Editing an antibody Fv against the SKAP1 PH domain

The starting design was an antibody Fv modelled against the PH domain of Src kinase-associated phosphoprotein 1 (SKAP1) from Takifugu rubripes. All structures and binding effects here were computed, not measured.

Target: NVLKQGYLEKKRKDHSFFGSEWQKRWCVLNNLVFYYFGSDKDKQQKGSFYISDYSVQLVTNLRKDSRKTSCFEFFAPGRRPFQFTAGSPQEAKEWVDQIKIVLR

Starting design: VH: QVQLVQSGAEVKKPGSSVKVSCKASGYTFTKSAISWVRQAPGQGLEYLGIIRPKDGKTNYNEKFKGRVTITADKSTSTAYMELSSLRSEDTAVYYCARGELDSDGYPLGFTVWGQGTMVTVSS VL: DVVMTQSPLSLPVTLGQPASISCRSSQSVVTDEGETLLYWFQQRPGQSPRRLIYKASNRASGVPDRFSGSGSGTDFTLKISRVEAEDVGVYYCMQGGYPEDTFGQGTKLEIK

Predicted complex (target, then binder):
Amino acid sequence: NVLKQGYLEKKRKDHSFFGSEWQKRWCVLNNLVFYYFGSDKDKQQKGSFYISDYSVQLVTNLRKDSRKTSCFEFFAPGRRPFQFTAGSPQEAKEWVDQIKIVLR
Amino acid sequence: QVQLVQSGAEVKKPGSSVKVSCKASGYTFTKSAISWVRQAPGQGLEYLGIIRPKDGKTNYNEKFKGRVTITADKSTSTAYMELSSLRSEDTAVYYCARGELDSDGYPLGFTVWGQGTMVTVSS
Amino acid sequence: DVVMTQSPLSLPVTLGQPASISCRSSQSVVTDEGETLLYWFQQRPGQSPRRLIYKASNRASGVPDRFSGSGSGTDFTLKISRVEAEDVGVYYCMQGGYPEDTFGQGTKLEIK
């Protein structure tokens, strides 16, 4: 059951200097699994994770440009974070609020 | 057709500097990176650094930090590599190479190479 | 620094026979999305390098199908199914998964 979907930019864990630090991904929250794809037309996901393994929060320290207030992350001790930039601060809040509702 | 054309061979004395040019054609210069790689006689390939012409940002091999400067001129679609405080061990062929990304932002490697510029450092 | 180690460094091959070149990285070159940032280049005598294989297993345009790349994690192989005279040259692996690209030492392929 898809609860929210849309394009976000996902921060790469590691990358060559030239490669993009933020990559456009079609993101889908389906029950407790967060999926991400290269585009909304792709059949094969790039990856996924269980959101129940994480907390979620808005963050302002991932970018130095005008989009720094549009970011949120999934975090947990001892696990790599998953970090995203939404299209606006309002969209980032909508994602965070929906995820928190599902995690209750 | 995509080309990278480099400036001609140079003979330099120790302690001087050399600046090699790399003129790009056949693609949108600001949508790719230009990397510089050298090859001493009979030796392998050695990365020097890279520039993103879009914003001028660079990354350098730590071995050469302080001696290498890479720049780009968007108006002429030309990248430059300057190596200072030259030594005899800097004698090498210097290549520029185009770095491209796939649609997901991952490197495709060096898809086009310049013809190379021989730099000879001798007293 | 990610160290790329090739073997053998010298590879004499009988014309028409297969050839295999190994490349090992000191750290994984696989991204968190499963992309393998490993590349192979061929440098014929007197020429600039050219790209043969990108992302471990994809042949570049214009590269004959007798060339193939494989491997995962830290261990990679370039294979030539039937060596031809034009394959003489030096082959380099390179990783592109870290801020500084690094090359293997090169493998010189010769016809014996």

Numbering is sequential along each chain, with binder residues marked heavy or light. Heavy A33, I50, R52, K57, N59 and L101 gathered around a target loop bearing F17 and F18. Nearby, heavy D104 and light D32 and E33 formed salt bridges with a basic patch of target K10, R25, K46 and R80. This design was the first baseline.

My read on heavy N59A with light G97N was a large loss in predicted affinity. Heavy N59 had rested against target F17, while light G97 had grazed target D14, H15 and S16. The variant could not be placed reliably. Crowding where the glycine had been was plausible, but neither edit was isolated.

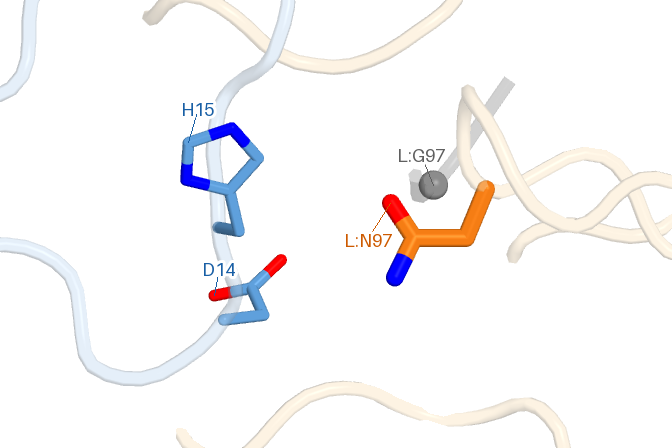
Light G97N near target D14 and H15, with the old side chain gray, the new one orange and target residues blue. Throughout, dashed lines are the polar contacts of just the one model drawn; the text goes by what most predictions agree on, which may be fewer bonds.

Next came heavy Y106D with light Y98L, which hurt predicted binding. Heavy Y106 had lain against target R12 and Q23, and light Y98 had skimmed target H15 through F17. No dependable pose emerged to show which ring mattered more.

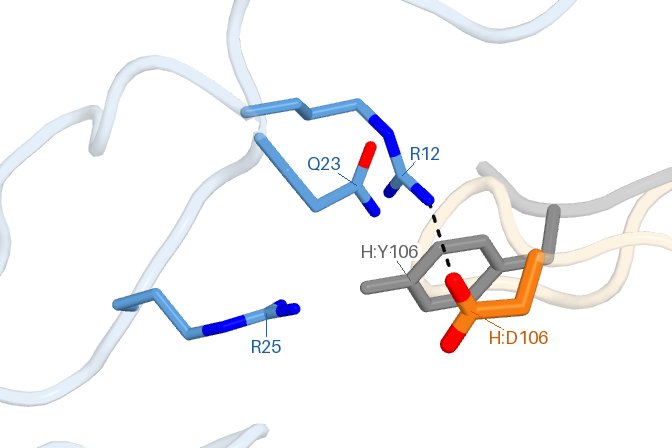
Heavy Y106D with target R12, Q23 and R25.

For light D32M, computed binding showed a large loss relative to the baseline. The aspartate had formed salt bridges with target K10 and R80 and leaned on K13. With methionine there was no credible pose, suggesting that these basic residues needed a charged partner.

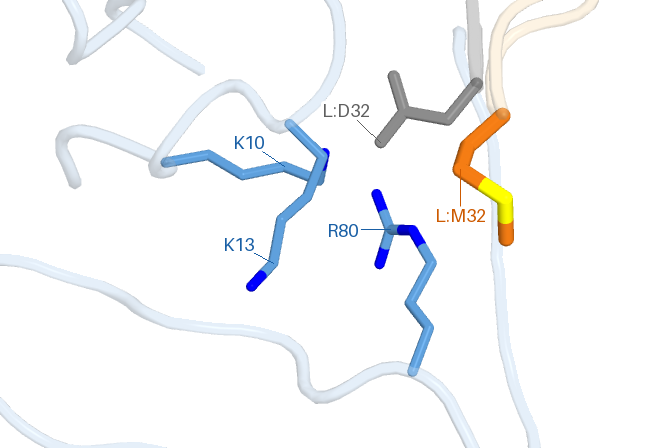
Light D32M with target K10, K13 and R80.

I read heavy T58M with light D101A as a gain in predicted affinity. Heavy 58 only brushed target F17 before and after, and light 101 had no lasting contact either way, so direct contacts did not explain it. Elsewhere, heavy K57 gained a salt bridge to target E21, and heavy R52 left target F17. Light D32 lost its bridge to target K10 and its packing against R80, and drew near the like-charged target D14. This variant became the baseline.

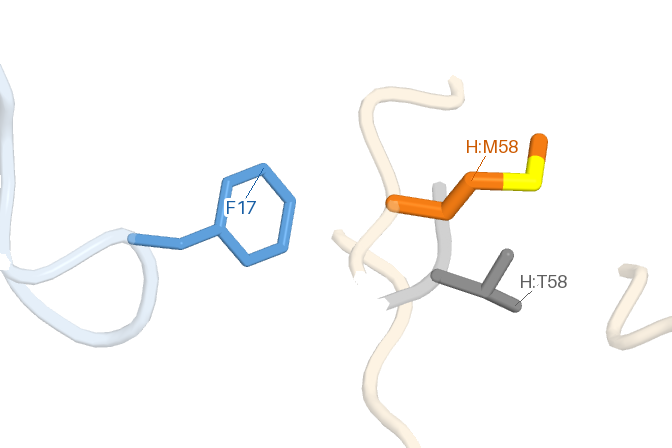
Heavy T58M with target F17.

Then came heavy D104Y, which badly hurt modelled binding. The aspartate had bridged to target R25 and K46, with backbone hydrogen bonds to Q23 and R25. Tyrosine left the pose unresolved, probably because a bulky neutral ring could not replace that charge pairing.

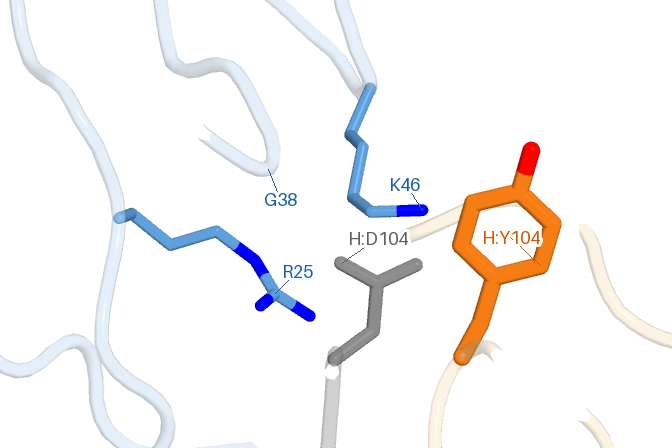
Heavy D104Y with target R25, G38 and K46.

With heavy Y106Q, predicted binding fell below the baseline. The tyrosine had pressed against target R12, whereas glutamine scarcely reached R12 and Q23. Light E33 also shifted its packing from target K46 to Y36. A broad ring seemed to cover the arginine better than a slim amide.

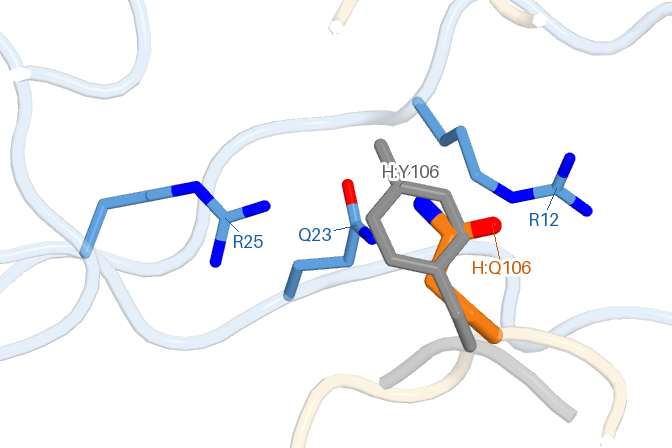
Heavy Y106Q with target R12, Q23 and R25.

My read on heavy E100F, P107W and F110I together was a steep drop in expected affinity. Heavy P107 had fitted against target F18 and G19, heavy F110 had met F18, and heavy E100 had grazed it. The variant had no reliable placement. The edits may have distorted the space around target F18, though their shares were unknown.

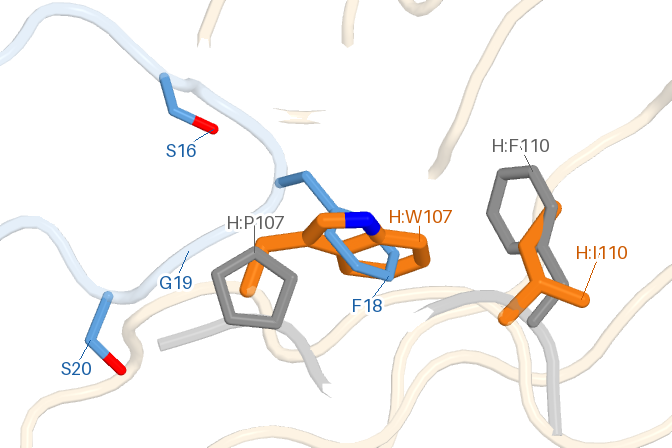
Heavy P107W and F110I, laid onto the baseline pose, with target S16, F18, G19 and S20.

Next were heavy G99V and Y106Q with light Y98Q, which hurt computed binding. Heavy V99 packed against target F17 and F18, where glycine had hardly reached F18. Heavy Q106 traded packing on target R12 for a hydrogen bond, and light Q98 turned a glancing contact into a backbone hydrogen bond with target F17. These additions apparently did not offset losing the heavy Y106 ring, the heavy K57 bridge to target E21 and the heavy P107 contact with target G19.

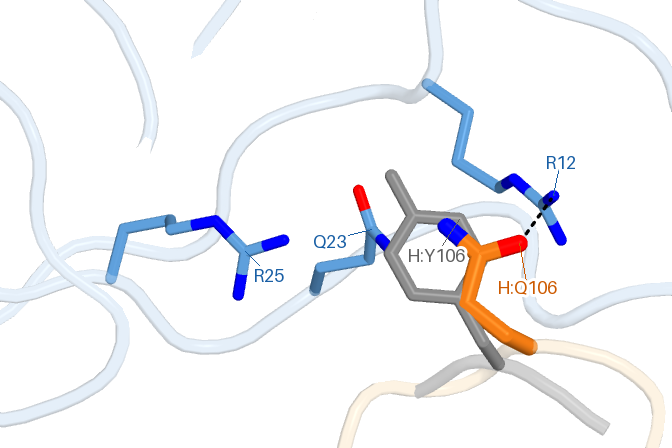
Heavy Y106Q beside target R12, Q23 and R25.

For light G96T, modelled binding showed a gain over the baseline. Threonine kept the backbone hydrogen bond to target S16 and added packing against F18, probably filling space beside the ring. Heavy Y47 also reached target F18, heavy R52 returned to target F17, and light D32 regained target K10, although heavy P107 left target G19. The edit was carried forward.

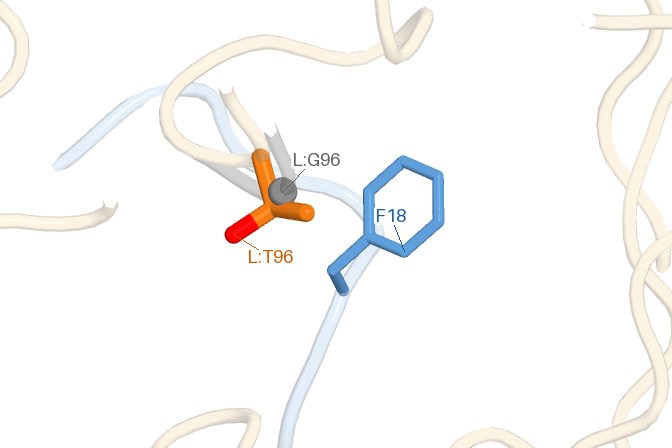
Light G96T with target F18.

I read heavy P107M as a large loss in predicted affinity. Proline had sat against target F18, but methionine found no stable contact and the pose shifted. Heavy I50 and R52 came off target F17, while target F18 exchanged heavy Y47 for heavy R52 and K57. The compact, rigid proline may have held its loop in shape.

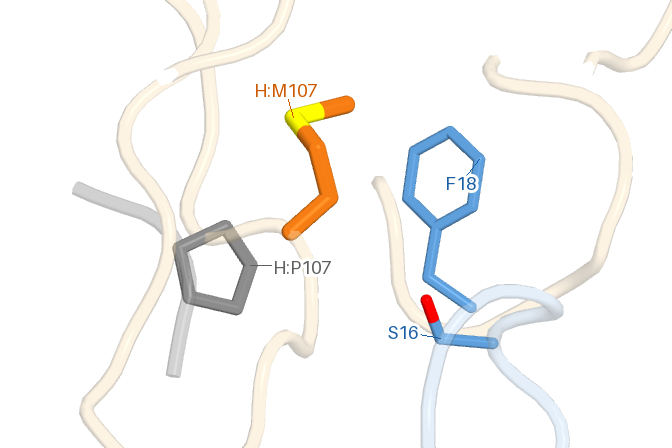
Heavy P107M with target S16 and F18, the old binder laid onto the new pose.

Then came light G97A, which left predicted binding about the same. Faint contacts gave way to a backbone hydrogen bond with target H15. Heavy R52 and L101 gained contacts on the same target loop, while heavy Y47 left target F18 and heavy D104 and G105 lost hydrogen bonds to target Q23 and S20. The changes seemed to cancel, and the baseline stayed.

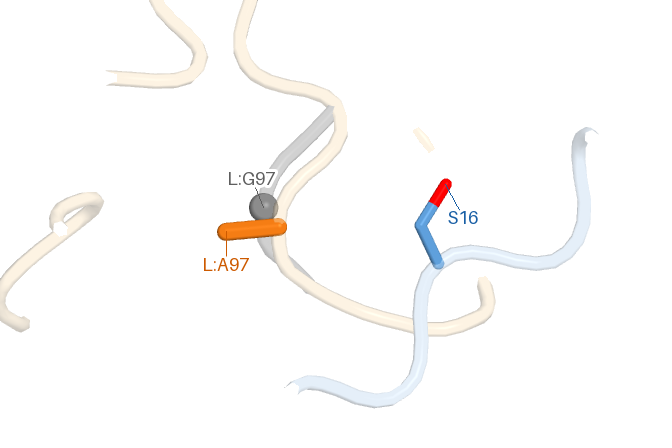
Light G97A with target S16.

For heavy P53A and S103K with light E35D, computed binding fell far below the baseline. Heavy 53 had no persistent contact in either form, and heavy K103 made a new salt bridge to target D42. Light E35 had bridged to target K46, which the shorter aspartate hardly reached. That lost reach was a plausible cause, though it was not tested alone.

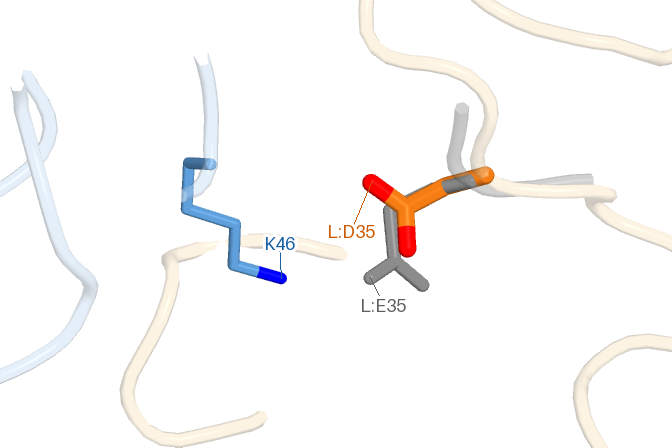
Light E35D with target K46.

My read on light E33V with light G97Q was a large loss in expected affinity. Light E33 had paired with target K10 and R25 and lain along Y36 and K46, while light G97 had skirted target D14 through S16. No trustworthy pose remained. Lost charge, added bulk or both could have been responsible.

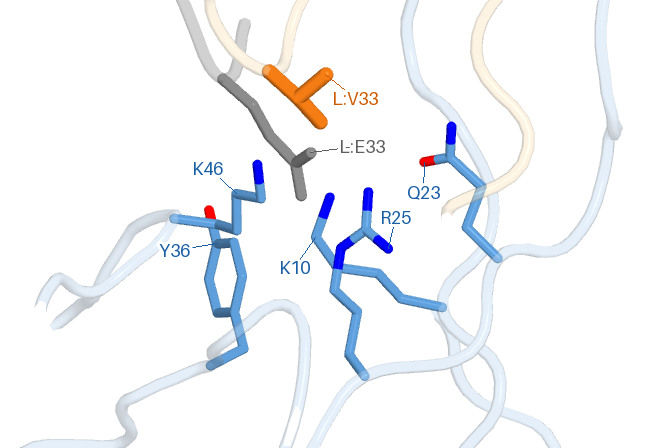
Light E33V, laid onto the baseline pose, with target K10, Q23, R25, Y36 and K46.

Next came light T31Q with light D32L, which sharply hurt predicted binding. Light T31 had only brushed target D14, while light D32 had bridged to target K10 and R80. The pose was undetermined. As with methionine, a hydrophobic residue at light 32 seemed ill suited to this patch, though light T31Q may have contributed.

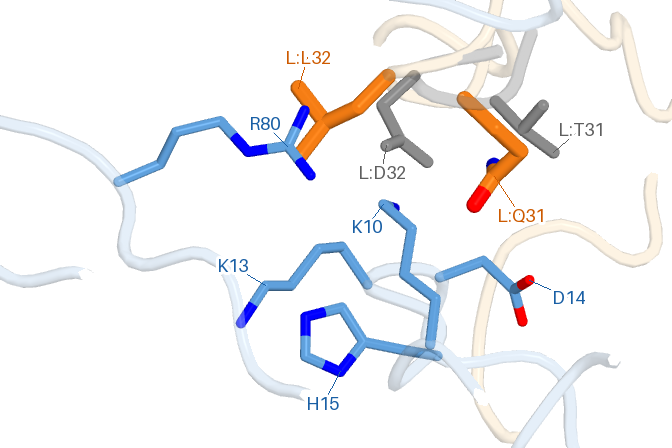
Light D32L and T31Q with target K10, K13, D14, H15 and R80.

For heavy S103K with light G97A and P99A, modelled binding rose above the baseline. Heavy K103 bridged to target D42, where serine had made no steady contact. Light A97 grazed target S16, and light A99 replaced proline's packing on target H15 with slight contacts from H15 through F18. The bridge was an appealing explanation, but it had also appeared in a much poorer variant, and light G97A alone had changed little. No single edit earned the credit, and all three entered the baseline.

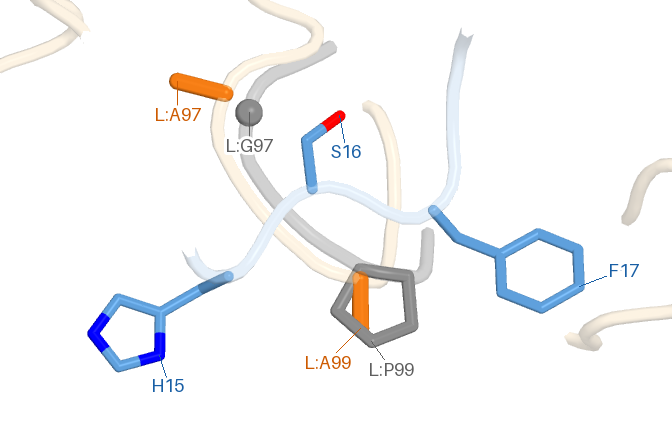
Light P99A and G97A with target H15, S16 and F17.

I read heavy N59G as making no real difference to predicted affinity. Glycine kept only a trace of asparagine's contact with target F17, and heavy R52 left that ring too. Light Y98 gained a backbone hydrogen bond to target S16, and light D32 moved clear of target D14, perhaps compensating. The edit was not kept.

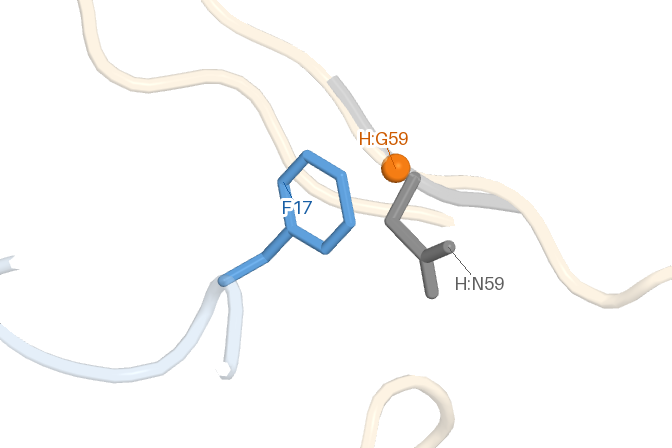
Heavy N59G with target F17.

The best design carried heavy T58M and S103K with light G96T, G97A, P99A and D101A. Its predicted binding was far better than the starting design's, and its interface was modelled with confidence.

Final design: VH: QVQLVQSGAEVKKPGSSVKVSCKASGYTFTKSAISWVRQAPGQGLEYLGIIRPKDGKMNYNEKFKGRVTITADKSTSTAYMELSSLRSEDTAVYYCARGELDKDGYPLGFTVWGQGTMVTVSS VL: DVVMTQSPLSLPVTLGQPASISCRSSQSVVTDEGETLLYWFQQRPGQSPRRLIYKASNRASGVPDRFSGSGSGTDFTLKISRVEAEDVGVYYCMQTAYAEATFGQGTKLEIK

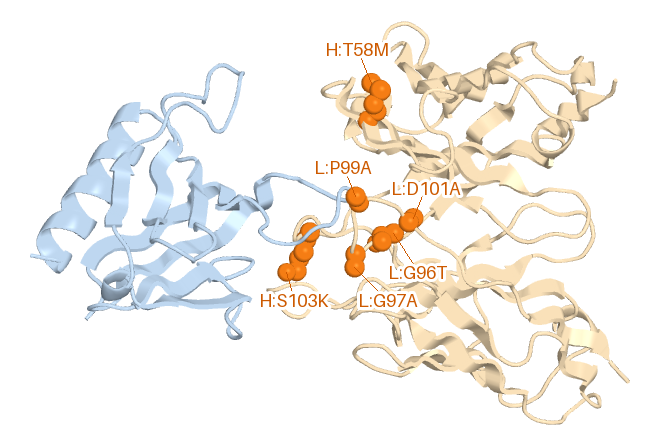
The final complex, with the target pale blue, the binder pale orange and side chains that differ from the start as orange spheres.

The predictions favored a snug, mostly hydrophobic enclosure for target F18, built from heavy Y47, I50, P107 and F110 and light T96 and A101, with heavy I50 also covering target F17. They favored an aromatic ring at heavy 106 against target R12, and acids at heavy 104 and light 32, 33 and 35 facing the basic patch, probably with glutamate's reach at light 35. Lysines at heavy 57 and 103 met target E21 and D42, though their separate value was not established. Heavy 59 tolerated glycine, and light 97 tolerated alanine.

The clearest things to avoid were hydrophobic replacements for light D32 or heavy D104, and removal of the heavy P107 proline or the heavy Y106 ring. Larger residues at light 97 also fared poorly, but only alongside other edits. New contacts did not reliably improve predicted binding when established packing or salt bridges were given up.